# A minibinder against hydrogenase maturation factor HypA

The starting design was an 88-residue minibinder that laid its first strand alongside a strand of the target, hydrogenase maturation factor HypA from unclassified Candidatus Altiarchaeales. All structures and binding outcomes here were computed by a predictive model, with nothing measured experimentally.

Target sequence: MHELSLAASILESAVGAAKNNNASKVKKIYLDVGGLLMVNPEQLRFGLEVLSKDTIAEGMEVDIKKIPVKVKCASGHVSTLDPEINPLHNAPLLRCPECKAKVEVLGGRELILKKIIAE

Starting design: NPVRDGEVVVFFAPEDPAEAKRDLREAMLEGYRNVVFLVRPAEARRFAAALGRRGREVARLLEAREGEPYTIRATQDDEGEVRVRAVQ

Backbone model:
């Protein structure tokens, strides 16, 4: 499952960072999810809940934010697209909002662990 | 604004030094006394230099270090002053 594999990676990173800095509990994590990622937030939260059992991250809060897709057309227009309005999550169908030309994706395909609260 | 418990630590993973500065400002406003930046080793000197008045000292320490990843820790004392240091 895609979400479970992501959850495992996120958890490893958060727990590792906390342990390497003498923290004994992960309280909350903050995730930025690119608008082009096909990630179900509820499935991701469930995977994190399951995998965190019996770890220092058990019971942690999870904040998930969808971030805009950044694109560039051949004419050089750089635009941000609302992640909630992309109906297909499909880069080839994206168009420059100014000139309607095809675009290159500059950002929006990543999941980033941005912030951790620990103690 | 309330000051957080001294054992609470906030971690940030900034993509560039400008973001790290904003993150530090946020942490100060929220009252965190311990801030950790998780950065790539190749960029650690750039981040340390950007974060504070002790950035030159931190950059020198990073040059002498082995291992990865780099961790940069900032702490806020009782007077609100922020100190920056490298932590492995």

Binder Val9, Phe11 and Ala13 formed backbone hydrogen bonds with target Ala118, Ile116 and Lys114, respectively. The binder's Phe11, Val36 and Leu38 rested against a target helix around Ala17 and Asn21. From the binder's first helix, Glu19 formed a salt bridge with target Lys114, as did Glu26 and Glu30 with Lys115.

## The paired strands and their flanks

Changing Val10 to Ala and Glu26 to Arg made predicted binding far weaker. Val10 had packed against target Lys115 and Ile117, and Glu26 had paired with that lysine. Less nonpolar surface and a reversed charge were plausible causes, but the mutant could not be placed reliably on the target.

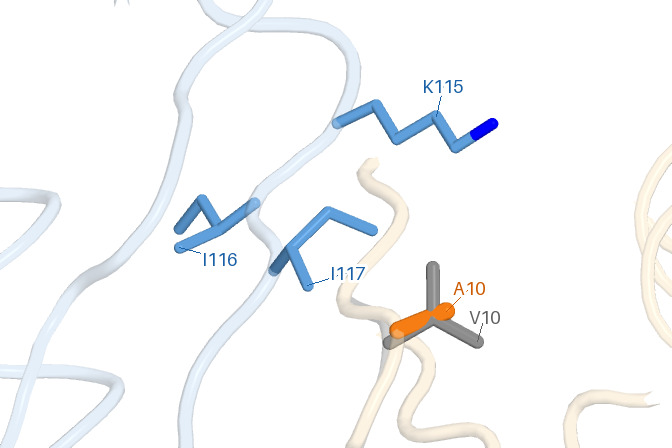
Val10 to Ala, overlaid on the earlier pose, with the old side chain gray, the new one orange, and target Lys115, Ile116 and Ile117 blue. Here and below, any dashes link polar atoms that lie close in one sampled model; the text goes by what most predictions agree on, which may be fewer bonds.

Val10 to Ala with Arg73 to Leu also ranked far worse than the baseline (the best design so far, here the starting one). Ala10 only grazed target Ile116 and Ile117, position 73 traded one marginal contact for another, and binder Phe11 lost its packing on target Ala118. The shared alanine was a likely contributor, though it was never tested alone.

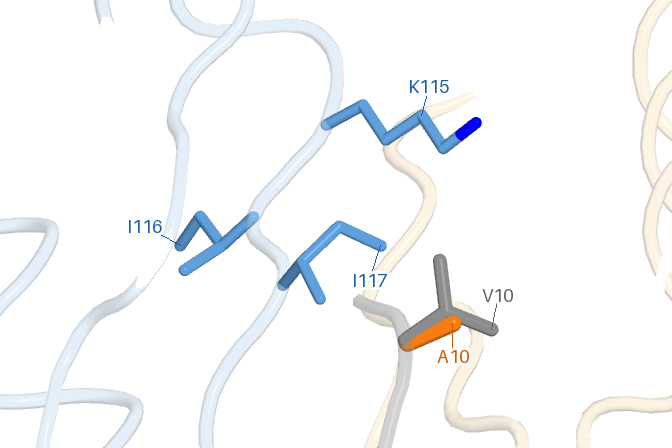
Val10 to Ala beside target Lys115, Ile116 and Ile117.

The mutant carrying Val9 to Tyr and Gln88 to Asn greatly underperformed in silico. Tyr9 kept the backbone bond to target Ala118, position 88 lost only a faint contact with target Asn20, and binder Arg73 gained packing on target Ile112. These contacts did not explain so large a drop.

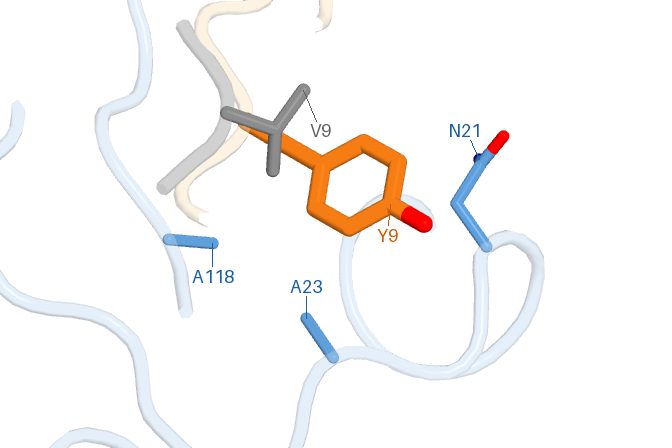
Val9 to Tyr with target Asn21, Ala23 and Ala118.

Together, Val8 to Leu and Leu38 to Val were expected to reduce affinity. Position 8 stayed at the fringe of the interface. On the second strand, Leu38 had rested on target Ala17, whereas valine made no lasting contact, probably because it was too short to reach the helix.

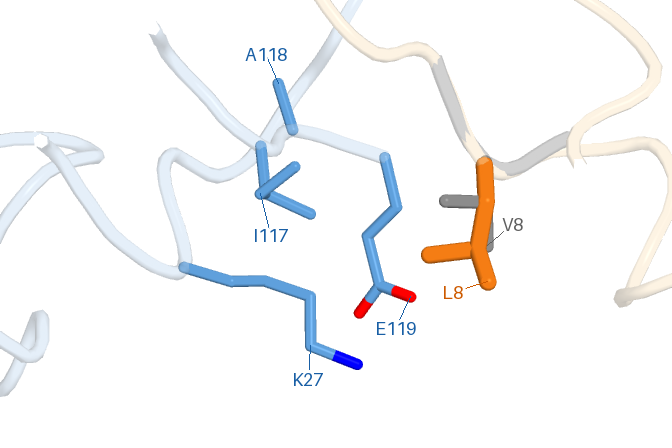
Val8 to Leu near target Lys27, Ile117, Ala118 and Glu119.

With Glu7 to Phe and Phe11 to Arg, predicted binding was much weaker, and no reliable complex emerged. Loop residue Glu7 had been peripheral, but Phe11 had nestled among target Ala17, Ala18, Asn21, Ile116 and Ala118. That largely nonpolar patch would probably accommodate a charged arginine poorly.

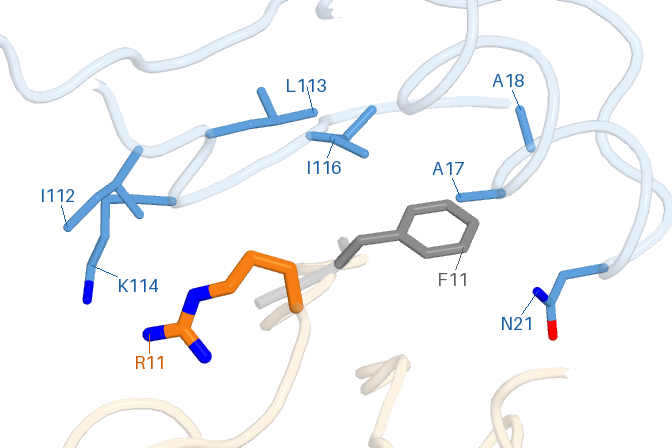
Phe11 to Arg, overlaid on the earlier pose, among target residues including Ala17, Ala18, Asn21 and Ile116.

Shortening Glu19 to Asp and Glu30 to Asp gave a mutant that ranked far worse. Both helix positions kept their charge but lost their salt bridges, to target Lys114 and Lys115 respectively. Aspartate is one methylene shorter than glutamate, so reach appeared to matter in this pose.

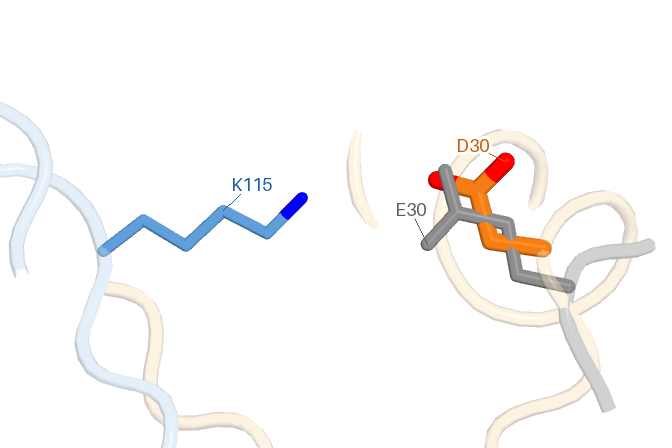
Glu30 to Asp beside target Lys115.

## The first strand and the target helix

The mutant with Phe11 to Ile and Glu15 to Asp outperformed the starting design in silico and became the baseline. The binder shifted, with Ile11 lying against target Lys115 instead of occupying the phenylalanine's patch. Binder Val9 lost its backbone bond to target Ala118, and Val10 its former packing. Binder Glu7 gained packing and a salt bridge with target Lys27, although it also approached the negative Glu119.

In the loop after the strand, Glu15 had sat near target Glu110, while Asp15 made no lasting contact. Relief of that repulsion, the new pose, or both could have helped.

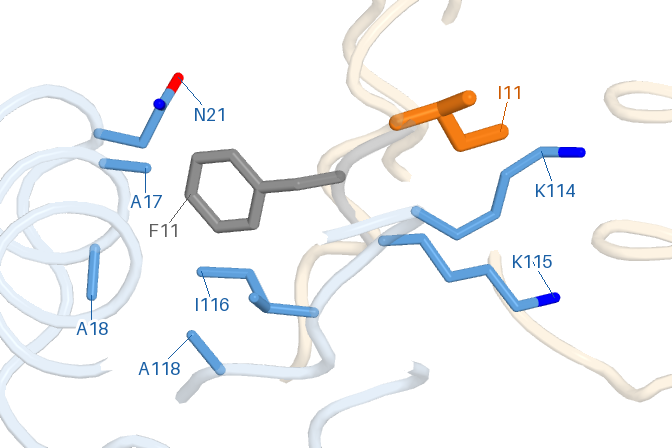
Phe11 to Ile with target residues including Ala17, Asn21, Lys115 and Ile116.

Adding Ala13 to Arg and Thr71 to Gln was expected to enhance affinity further, and both were carried forward. Position 13 had no stable target contact before or after. On the third strand, Thr71 had only brushed target Asn21, but the longer glutamine hydrogen-bonded to it, a natural pairing of amides that may have contributed. Binder Arg73 also gained a bond to the backbone of target Asn20, and binder Val9 moved from target Ile117 to Lys115.

In this baseline, binder Val8, Val10 and Phe12 made the backbone bonds to target Ala118, Ile116 and Lys114, a register one residue away from the starting one.

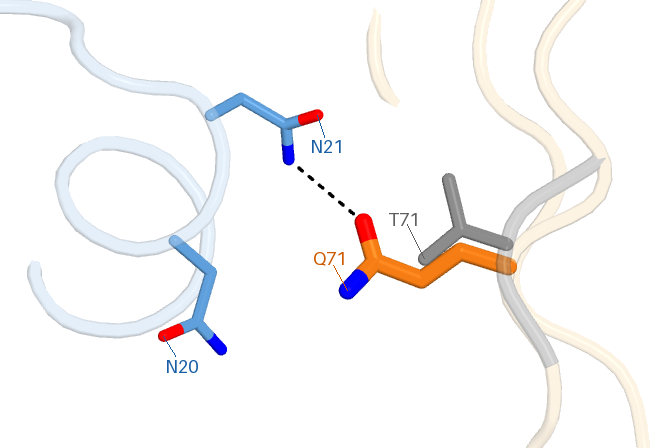
Thr71 to Gln beside target Asn20 and Asn21.

## The N-terminal loop and the start of the first strand

Glu7 to His with Tyr32 to Arg ranked worse than this baseline. His7 lost the salt bridge and packing with target Lys27, and Arg32 only skimmed target Ile117, where the tyrosine had packed. The pose shifted, returning the backbone bond with target Ala118 from binder Val8 to Val9. Either loop residue may have helped hold the register.

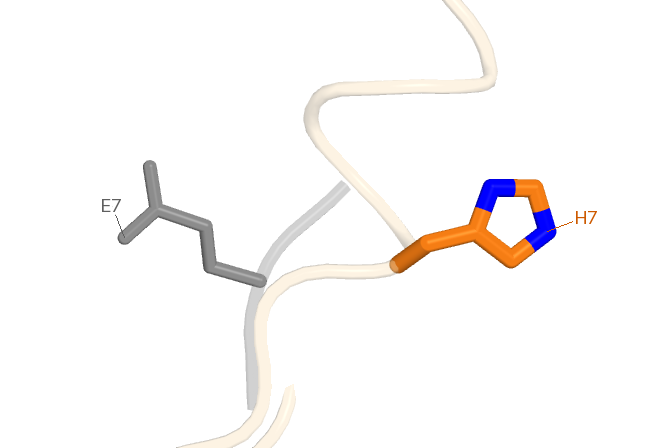
Glu7 to His, with the old binder overlaid on the new pose and no target residue near enough to draw.

Predicted binding became far weaker with Val8 to Phe and Val10 to Ile. Both positions kept their backbone bonds and reached the target helix, Phe8 at Asn21 and Ile10 at Ala17 and Asn21. However, position 8 stopped packing on target Ala118, binder Val9 moved from target Lys115 to Ile117, and binder Arg73 lost its bond to target Asn20. The extra bulk may have disturbed the fit against the helix.

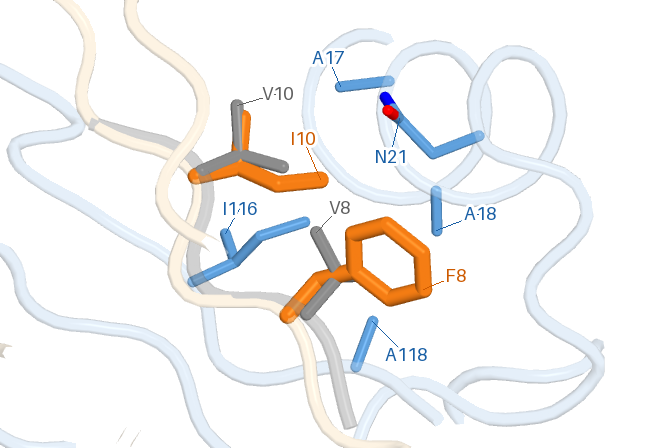
Val8 to Phe and Val10 to Ile with target Ala17, Ala18, Asn21, Ile116 and Ala118.

Trimming Glu7 to Asp and Val9 to Ala was expected to reduce affinity sharply. Asp7 kept the salt bridge to target Lys27, but Ala9 no longer packed on target Lys115. Binder Gln71 and Arg73 also lost their hydrogen bonds to the target helix. The salt bridge was apparently not enough to preserve the interface.

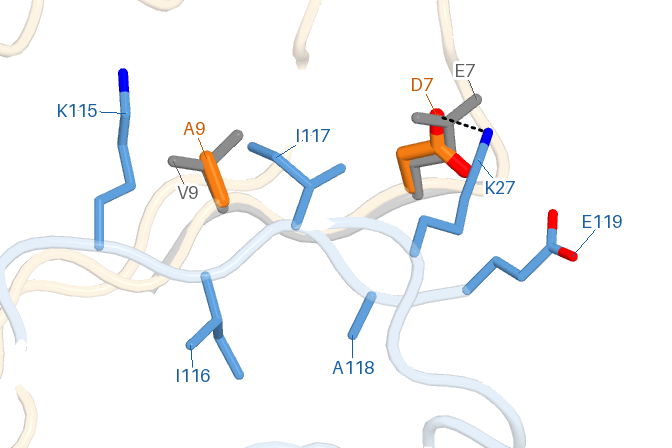
Glu7 to Asp and Val9 to Ala with target Lys27 and Lys115 through Glu119.

Glu7 to Ser with Arg73 to Lys ranked about the same, and the baseline was retained. Ser7 gave up the salt bridge to target Lys27, and Lys73 lacked the bond to target Asn20, so neither contact seemed essential. Removing a negative charge near target Glu119 may have offset the losses.

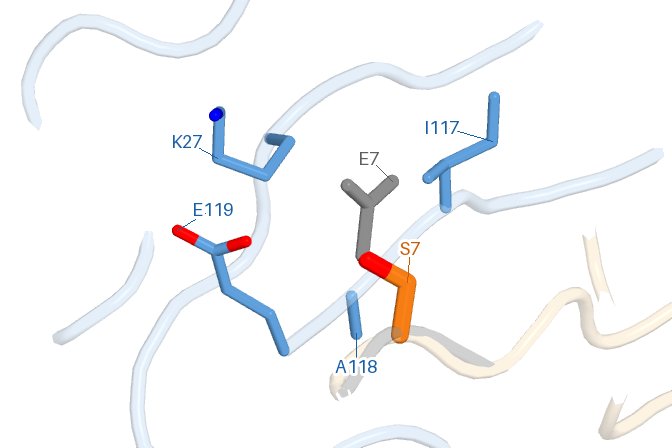
Glu7 to Ser near target Lys27, Ile117, Ala118 and Glu119.

## The two faces of the first strand

A mutant returning Ile11 to Phe and changing Pro69 to Arg underperformed by a wide margin in silico. Phe11 lay on target Lys115, as isoleucine had, and did not regain its original patch. Loop position 69 had no stable target contact in either form. Binder Val9 lost its packing on Lys115 and Arg73 its bond to target Asn20, perhaps through crowding by the ring, although losing proline could also have altered the binder.

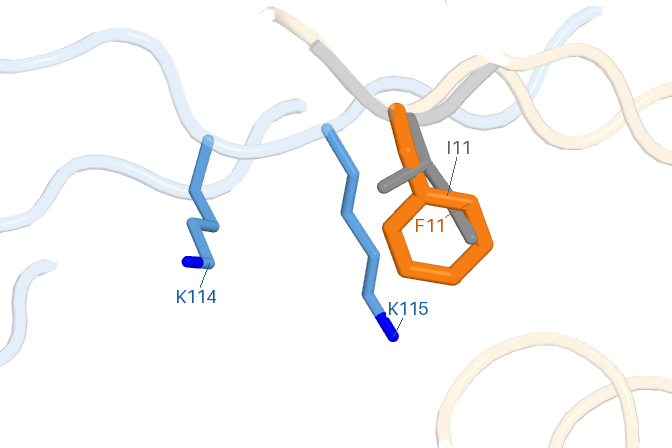
Ile11 to Phe beside target Lys114 and Lys115.

The polar substitutions Val8 to Asn and Val10 to Thr left predicted binding much weaker. The valines had packed on target Ala118 and Ile116 and paired with their backbones, and these contacts disappeared as the pose shifted. Thr10 moved to target Lys115, binder Val9 took over Ala118, and binder Glu7 lost its hold on target Lys27. This face of the strand appeared to prefer nonpolar side chains.

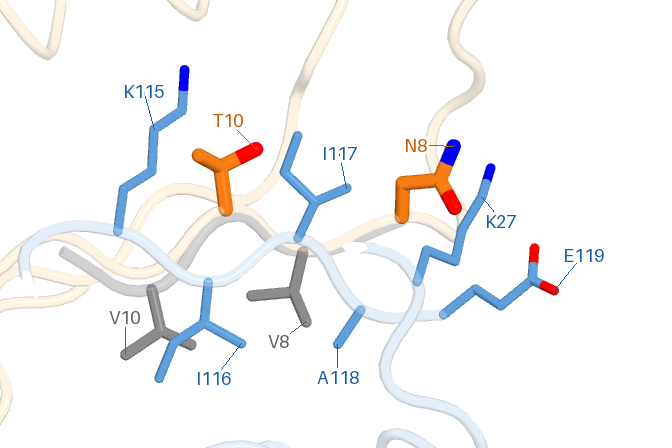
Val8 to Asn and Val10 to Thr, with the old binder overlaid on the new pose, near target Lys27 and Lys115 through Glu119.

Ile11 to Leu combined with Phe12 to Ala ranked far worse. Leu11 still rested on target Lys115. Phe12 had spread across target Ala17, Leu113, Lys114, Lys115 and Ile116, whereas alanine kept only the backbone bond to Lys114. Loss of the ring between helix and strand was the likelier cause.

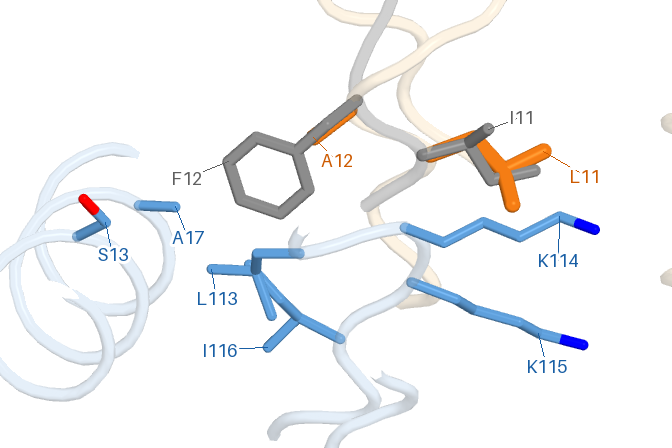
Ile11 to Leu and Phe12 to Ala with target Ser13, Ala17 and Leu113 through Ile116.

Changing Ile11 to Gln and Phe12 to Asp was likewise expected to reduce affinity greatly. Gln11 still packed on target Lys115, Asp12 kept just the backbone bond to target Lys114, and binder Arg73 lost its bond to target Asn20. A small, charged side chain was presumably a poor replacement for the ring on this largely nonpolar surface.

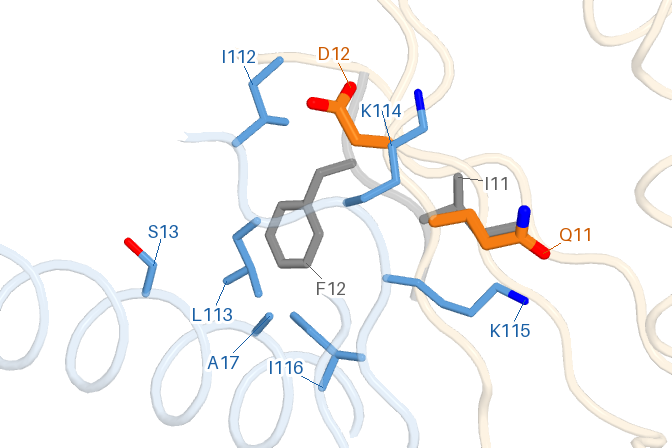
Ile11 to Gln and Phe12 to Asp with target Ser13, Ala17 and Ile112 through Ile116.

## The interface as a whole

The best design carried Phe11 to Ile, Ala13 to Arg, Glu15 to Asp and Thr71 to Gln. It ranked far better than the start, and its interface was predicted with confidence.

Final design: NPVRDGEVVVIFRPDDPAEAKRDLREAMLEGYRNVVFLVRPAEARRFAAALGRRGREVARLLEAREGEPYQIRATQDDEGEVRVRAVQ

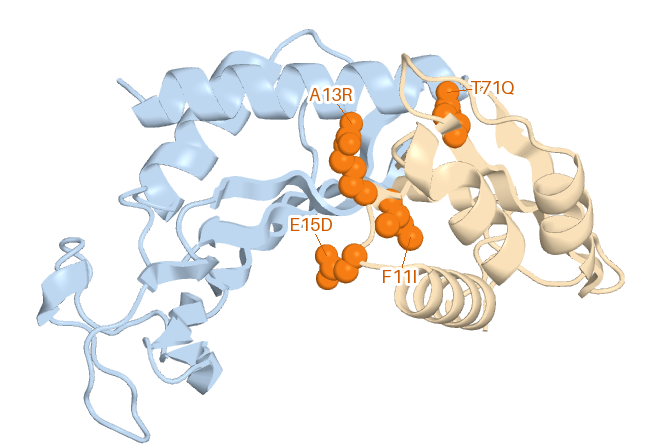
The final complex, with the target pale blue, the binder pale orange and the substituted side chains as orange spheres.

The predictions favored a strand pairing binder positions 8, 10 and 12 with target Ala118, Ile116 and Lys114, using compact valines at 8 and 10 and an aromatic ring at 12. On the opposite face, the branched, nonpolar Val9 and Ile11 covered target Lys115, while binder Tyr32 covered target Ile117. At the rim, a glutamine at 71 reached target Asn21, whereas binder Glu7 and Arg73 could be replaced together by serine and lysine with little predicted effect.

Because substitutions came in pairs, these preferences remained inferences. In this register, the predictions argued against enlarging positions 8 and 10 or making them polar, shrinking 9, restoring phenylalanine at 11, or removing the ring at 12.